Client: How can a binder grip a site made largely of loops, where nonpolar side chains sit among backbone groups that need hydrogen-bond partners? The target is an S-adenosyl-L-methionine-dependent methyltransferase from Pleosporales, possibly a single domain of it.

Target sequence: MSVDPSNVTAPKSAAPTQNQDRLKQHFAGRPESVHASRWDDLWKAGDFLPWDRGYTNPALIDTLHEKKELLGSPLKSDGSRKRALVPGCGKGYDLALLAAHGYDAYGIEISENAATAARKYLENPGEGKEGEYKVKDEKVGKGKTEIVLGDFFKDEWAQGAGGIGEGFDLIYDITFLSALPISLRATWAARMAELLAPTGILICLEFPTHKPLLSGGPPFPLPSVVYEELFKRPGEEISYDDAGKVVKSDKGESEEALVRVGYWKPARTHQVGIINGEVKDFVSVWKHK

Starting 87-residue minibinder: GFDGFEDILLNDPHFSEYLEFLYDVLSSIYKDSGLKDKIKKVIQELRDNQDQFKNFEDFMKTFEEAAKKYGLPEFTNEQFNQLMFYL

In silico complex, binder last:
Amino acid sequence: MSVDPSNVTAPKSAAPTQNQDRLKQHFAGRPESVHASRWDDLWKAGDFLPWDRGYTNPALIDTLHEKKELLGSPLKSDGSRKRALVPGCGKGYDLALLAAHGYDAYGIEISENAATAARKYLENPGEGKEGEYKVKDEKVGKGKTEIVLGDFFKDEWAQGAGGIGEGFDLIYDITFLSALPISLRATWAARMAELLAPTGILICLEFPTHKPLLSGGPPFPLPSVVYEELFKRPGEEISYDDAGKVVKSDKGESEEALVRVGYWKPARTHQVGIINGEVKDFVSVWKHK
Amino acid sequence: GFDGFEDILLNDPHFSEYLEFLYDVLSSIYKDSGLKDKIKKVIQELRDNQDQFKNFEDFMKTFEEAAKKYGLPEFTNEQFNQLMFYL
Repeated sequence: MSVDPSNVTAPKSAAPTQNQDRLKQHFAGRPESVHASRWDDLWKAGDFLPWDRGYTNPALIDTLHEKKELLGSPLKSDGSRKRALVPGCGKGYDLALLAAHGYDAYGIEISENAATAARKYLENPGEGKEGEYKVKDEKVGKGKTEIVLGDFFKDEWAQGAGGIGEGFDLIYDITFLSALPISLRATWAARMAELLAPTGILICLEFPTHKPLLSGGPPFPLPSVVYEELFKRPGEEISYDDAGKVVKSDKGESEEALVRVGYWKPARTHQVGIINGEVKDFVSVWKHK
Repeated sequence: GFDGFEDILLNDPHFSEYLEFLYDVLSSIYKDSGLKDKIKKVIQELRDNQDQFKNFEDFMKTFEEAAKKYGLPEFTNEQFNQLMFYL
């Protein structure tokens, strides 16, 4: 089916108010327990997917290429592949990239339609926009990609990844936390800590860091201090003042804390992370205390 | 919840911050190609009509009318998606 008839009429019919109301109406006034079906409805329709940029974020490409000392080998000491997890993976661009680097990459999607689209994409993803899906080290080889359907916060999807076991060796968050209601942030942090293997590395693409704090979402504003406070005591609620700014806790780190071992502005990122030529995104890298 | 916009409508400092953010987003979308004065006029019209907005739909309707009035180019599909991802 061609997009041409819709493209011919798009400038005339594509009212920003109509599409923004459609996204907000999908989530407004609903209990958090129904958000999964609302995201699935958007994927089913297929005509309004503003979060799908069509390619993996260049910040991750550069991180995997340039930060090997921080990230370590994609292979365990016994030669088996490390497992990577991408919650809310969309079409799975990041899985193809991680597999090219040698990880067995698993993507969790709650949307059946998104999972179907991702499996289809991953059957023949090509070489990527800049060759990023080509095997990076022939001696390591390419890992597999796998889409597991389920709720990130529950364990049913884990059977498709071979179980949780000791956790995942790499977890990558991009636009997943920012899509969650703010009330789920503490639960997300606890879940990340639970899923991250003892020697695992969590990479976050922090976006949108500069969106007005009370503007709502999705995507909900995520200045870096939110990650810092969430990971200080994973599972504990963090406080916000009337302006939406994080009120930093004077408590110390819990035993479950994730500690930041890397933090930088990427040289490249998706266009939505760049305002007037300035990168607004951060990459942060976390591990168990 | 998801309802952030109505709260910022009722609070001038937050609405001003939202408009400054929109200015930056529009400048980035159009790549600051000499449209800066037109964008400022659109933003000022949104500020001048703050008391008329009941919801986001009213806001975006005024935005579209102001953009046409002051001669901002129509968004391509990609530019529109970029704008909506921020708003």

Consultant: It has to cover greasy surface without leaving polar groups buried and unpaired. All structures and binding effects here are computed, with no experimental measurement behind them. Each variant is made from, and compared with, the current lead.

Client: What does p.Gly4Glu + p.Glu78Lys do to the starting binder?

Consultant: Predicted affinity is lower, so neither edit stays. Binder loop residue Gly4 originally grazes target Leu214, while Glu78 in binder helix 5 has no stable partner. The variant cannot be placed reliably, leaving the cause unclear.

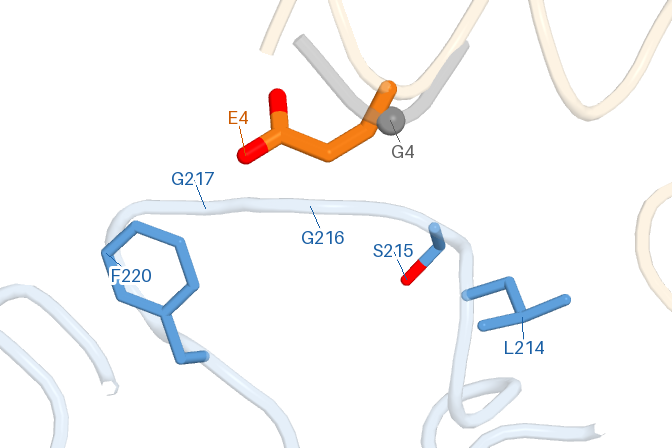
The p.Gly4Glu edit, overlaid on the earlier pose near target Leu214 and Gly217, with the old residue gray, the new orange and target residues blue. The close-ups each come from a single predicted structure, whose polar contacts are dashed; some don't hold up in repeat predictions, and the text doesn't count them.

Client: And p.Phe85Met?

Consultant: Predicted affinity is higher, making this the current lead. In helix 5, methionine keeps the ring's contacts with target Pro50, Phe207 and Val272, but loses Trp51 and Pro219. The binder shifts and other contacts change, with its Phe80 reaching target Phe48. A flexible chain may settle more easily into this hydrophobic patch.

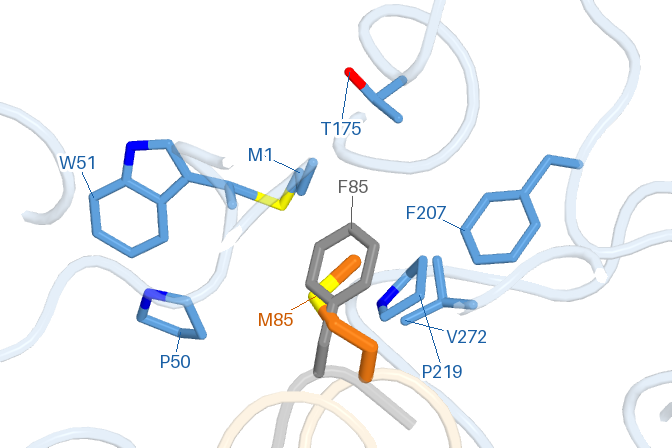
The p.Phe85Met edit among target Pro50, Trp51, Phe207 and Val272.

Client: What about p.Phe2His?

Consultant: Predicted affinity is about the same, and Phe2 stays. In the binder's N-terminal loop, it rests against target Leu23 and Lys24. Histidine only brushes target Lys24, Ser215 and Gly217, so the contacts don't explain the tolerance.

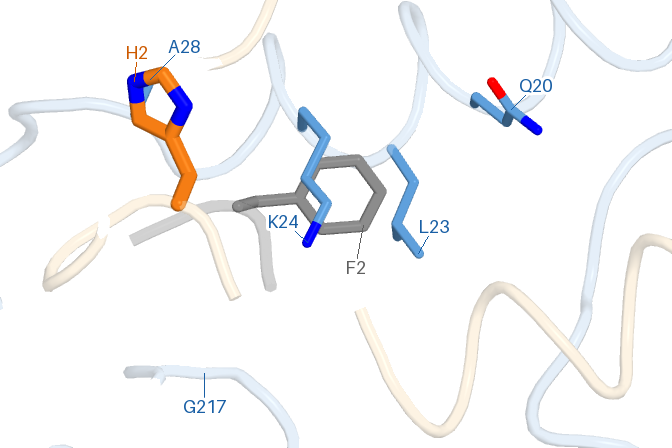
The p.Phe2His edit beside target Leu23, Lys24 and Gly217.

Client: How does p.Asp3Glu + p.Phe75Met fare?

Consultant: It gives higher predicted affinity, and both loop edits carry forward. Binder Glu3 keeps the backbone hydrogen bond to target Gly217 and adds packing against Phe220, plausibly through its extra methylene. Neither residue at binder position 75 steadily touches the target, but the edits' contributions cannot be separated.

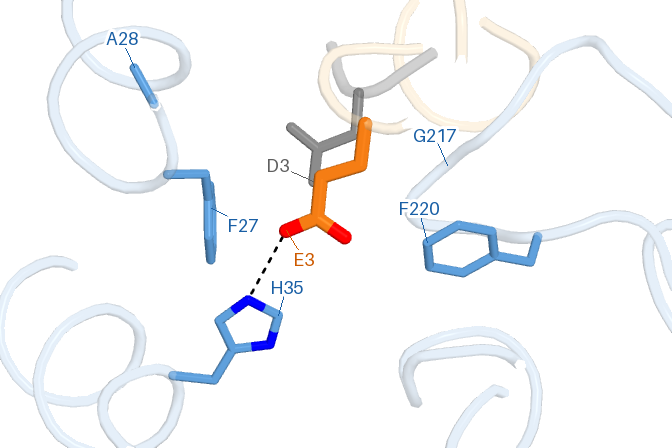
The p.Asp3Glu edit near target Gly217 and Phe220.

Client: What happens with p.Phe21Tyr?

Consultant: This becomes the current lead, with higher predicted affinity. Either ring in helix 2 lies against target His210, Lys211 and Pro212. Elsewhere, binder Tyr86 gains a hydrogen bond to target Gln271's backbone, while binder Ser28 rearranges its bonding to target Asn276 and loses packing. The added hydroxyl has no evident bonding partner, so its benefit may be indirect.

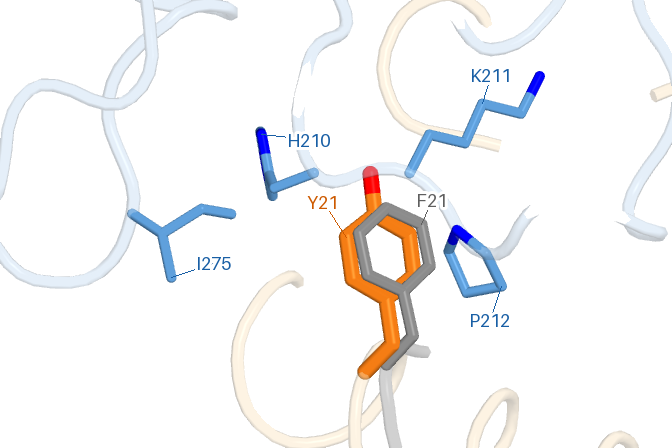
The p.Phe21Tyr edit beside target His210, Lys211 and Pro212.

Client: And p.Glu64Asp?

Consultant: Predicted affinity hardly moves, so Glu64 remains. This helix 4 residue only skims target Thr17 and Gln20, and the shorter aspartate has no lasting contact. There seems little to lose.

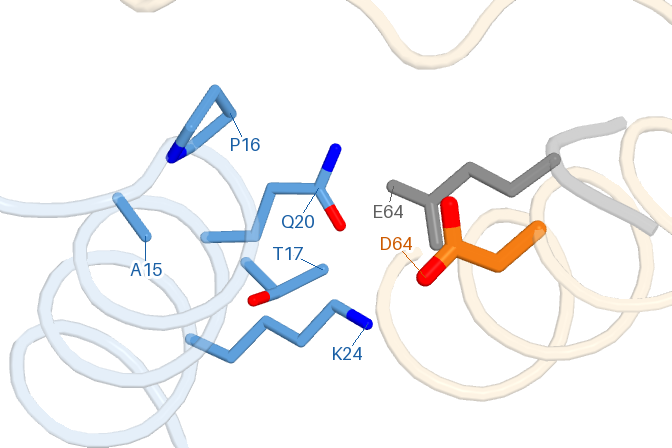
The p.Glu64Asp edit near target Thr17 and Gln20.

Client: What does p.Ser28Thr do?

Consultant: Predicted affinity is higher, and the edit joins the current lead. Threonine in helix 2 preserves serine's hydrogen bonds to target Asn276 and adds contact with Ile275. Its extra methyl probably suits this spot, where polar and greasy groups adjoin.

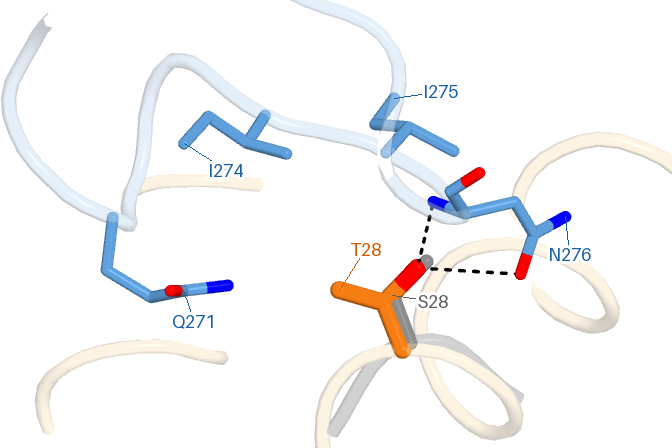
The p.Ser28Thr edit beside target Ile275 and Asn276.

Client: How about p.Phe2Ser + p.Glu57Lys?

Consultant: The pair has lower predicted affinity and is dropped. In the current lead, Phe2 lies against target Gln20, Leu23 and Lys24, with a backbone hydrogen bond to Gly217. Serine engages only target Lys24, touching it and bonding to its backbone. In binder helix 4, position 57 trades target Lys24 for Gln25. Either the lost ring or the reversed charge could be responsible.

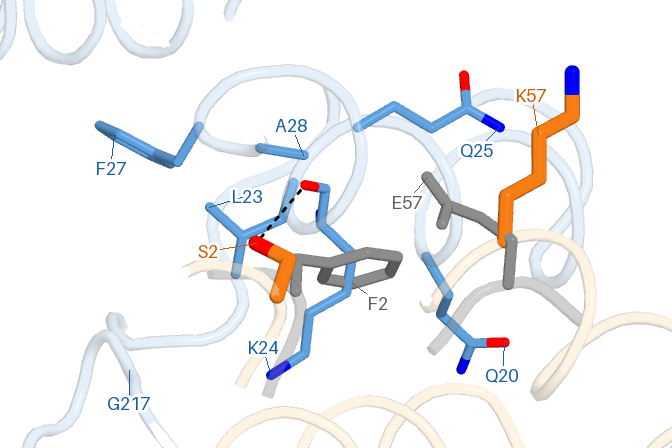
The p.Phe2Ser + p.Glu57Lys edits near target Leu23, Lys24 and Gln25.

Client: And p.Phe2Ser + p.Ile8Val?

Consultant: Again predicted affinity is lower, and neither is kept. Serine retains only target Lys24, and binder Gly1 loses its backbone bond to target Ser215. Valine in helix 1 preserves isoleucine's contacts with target Leu214 and Ser215. Suspicion falls on serine, though no variant isolates it.

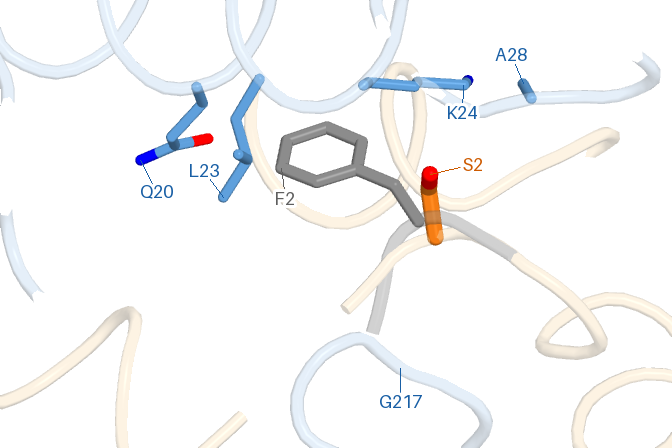
The p.Phe2Ser edit near target Gln20, Leu23 and Lys24.

Client: What comes of p.Tyr86His?

Consultant: Lower predicted affinity, so Tyr86 stays in helix 5. Histidine still touches target Val272 and Ile275 but lacks tyrosine's hydrogen bonds to the backbone of Gln271 and Ile274. The pose moves, and binder Tyr21 loses target Ile275. Histidine is probably too short to stand in for the phenolic hydroxyl.

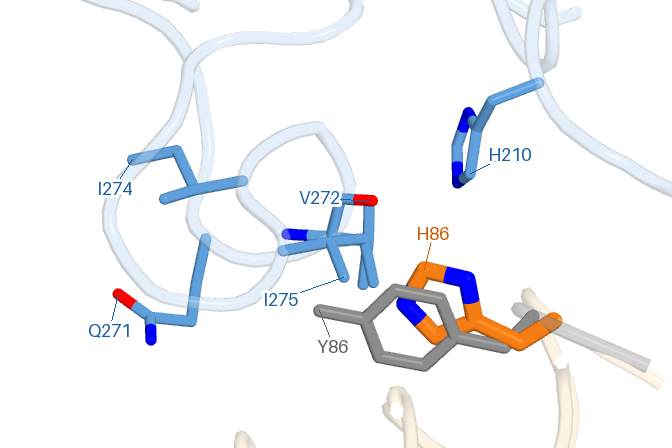
The p.Tyr86His edit among target Gln271, Val272, Ile274 and Ile275.

Client: And p.Asp24Ser?

Consultant: Predicted affinity is essentially unchanged, and Asp24 remains in helix 2. Its hydrogen bond to target Asn276 gives way to glancing contact with Ile275 and Asn276. As the binder shifts, its Phe2 gains target Phe27 and its Tyr21 loses target Ile275, so the changes may cancel.

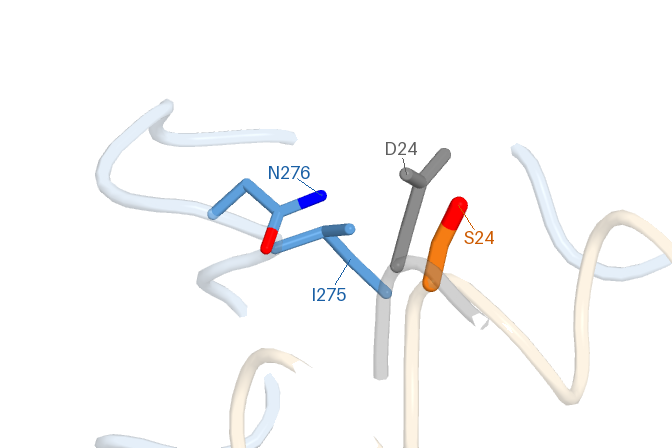
The p.Asp24Ser edit beside target Ile275 and Asn276.

Client: What about p.Phe2Gln?

Consultant: Predicted affinity comes out lower, so the current lead stands. Glutamine only grazes target Gln20, Leu23 and Gly217, losing phenylalanine's packing and backbone bond. Since histidine is tolerated, a flat ring may matter more here than hydrophobicity alone.

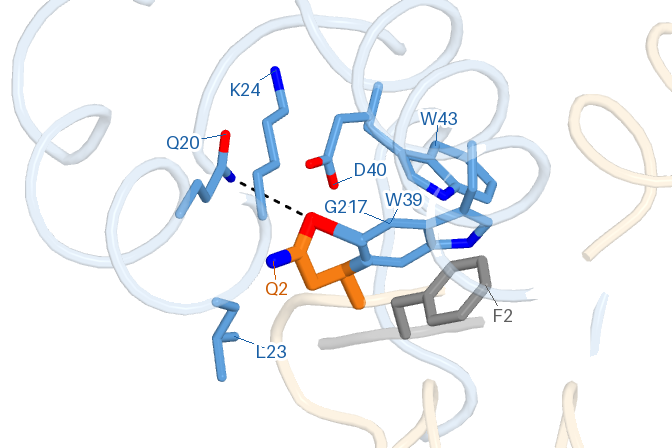
The p.Phe2Gln edit near target Gln20, Leu23 and Gly217.

Client: How does p.Gly1Ser + p.Glu57Asp compare?

Consultant: Its predicted affinity is lower, and both edits are discarded. The binder's first residue loses its backbone bond to target Ser215, and in the shifted pose binder Glu3 lets go of target Gly217 and Phe220. Binder position 57 leaves target Lys24 and sits near the like-charged Asp21. Lost glycine flexibility and charge repulsion are both plausible causes.

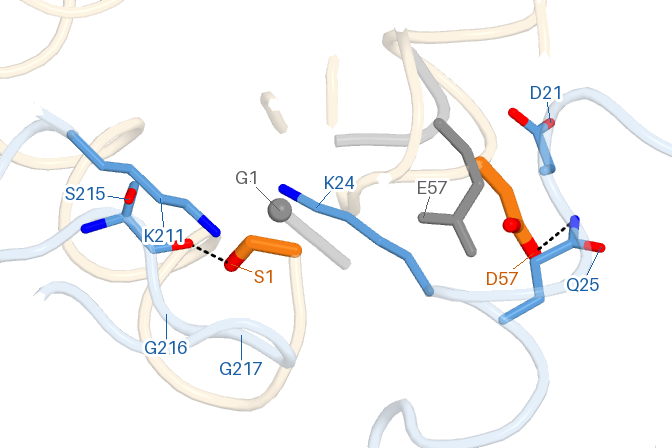
The p.Gly1Ser + p.Glu57Asp edits near target Asp21, Lys24, Ser215 and Gly217.

Client: And p.Leu87Glu?

Consultant: Predicted affinity is far lower, so Leu87 stays. This C-terminal residue hydrogen-bonds through its backbone to target Lys211, whereas the variant has no dependable binding geometry. Another carboxylate beside the terminus may be costly to shield from water, but the contacts cannot establish that.

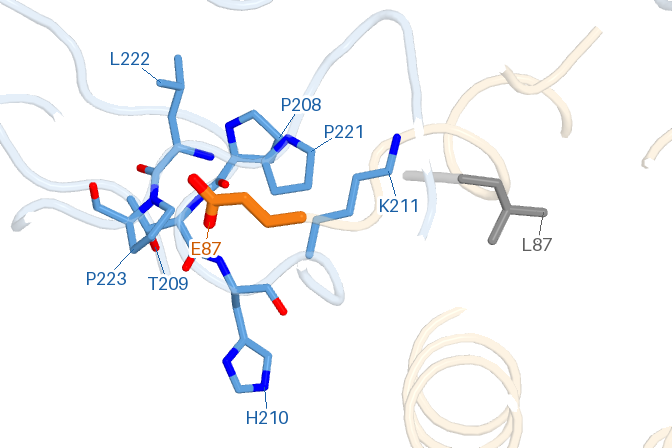
The p.Leu87Glu edit, overlaid on the earlier pose near target Lys211, Pro221 and Leu222.

Client: What does p.Phe2Tyr do?

Consultant: It leaves predicted affinity roughly level, and Phe2 is retained. Tyrosine keeps the backbone bond to target Gly217 without the packing on Gln20, Leu23 and Lys24. That fits a preference for rings, although the contacts don't show why.

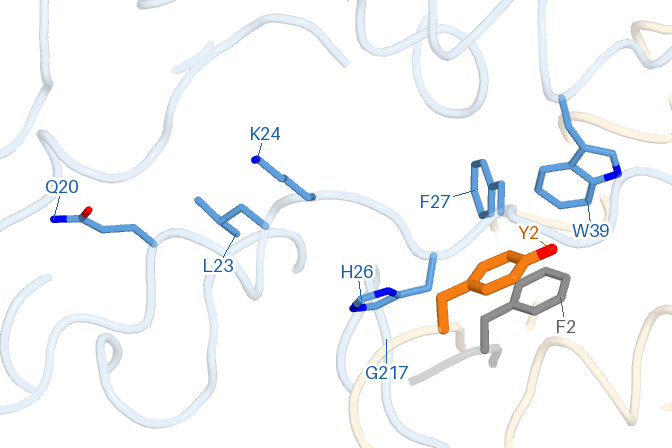
The p.Phe2Tyr edit near target Gln20, Leu23, Lys24 and Gly217.

Client: Which design is best overall?

Consultant: The one carrying p.Asp3Glu + p.Phe21Tyr + p.Ser28Thr + p.Phe75Met + p.Phe85Met. Its predicted affinity is far higher than the starting binder's, and its interface is modelled with confidence.

Final sequence: GFEGFEDILLNDPHFSEYLEYLYDVLSTIYKDSGLKDKIKKVIQELRDNQDQFKNFEDFMKTFEEAAKKYGLPEMTNEQFNQLMMYL

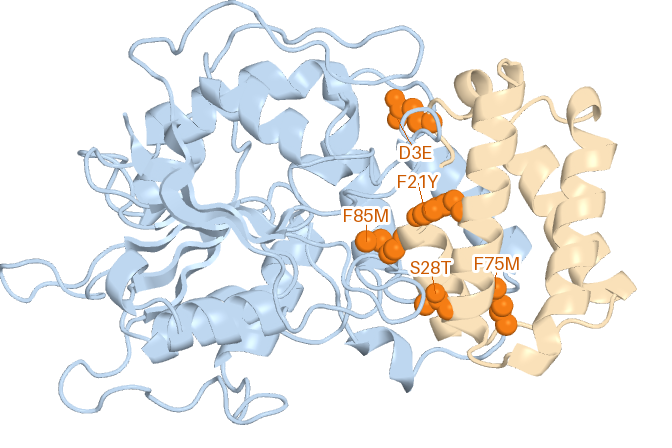
The final complex, with the target pale blue, the binder pale orange and side chains that differ from the start as orange spheres.

Client: So what does this target want from a binder?

Consultant: The predictions favor nonpolar packing combined with hydrogen bonds to the target's loop backbones. Flexible binder Met85 suits the patch of target Pro50, Trp51, Phe207 and Val272, with binder Phe80 covering target Pro16 and Phe48 nearby. Hydroxyl-bearing residues are favored too: binder Tyr21 against target His210 to Pro212, binder Thr28 at target Ile275 and Asn276, and binder Tyr86 reaching the backbone of target Gln271 and Ile274.

At the binder's N-terminus, they favor an aromatic ring at position 2, flanked by Gly1 and Glu3 bonding to target Ser215 and Gly217, though support for those neighbours comes from paired edits. Binder positions 24 and 64 tolerate the smaller polar residues tried. The predictions argue against glutamine or probably serine at binder position 2, histidine at 86 and, above all, glutamate in place of Leu87.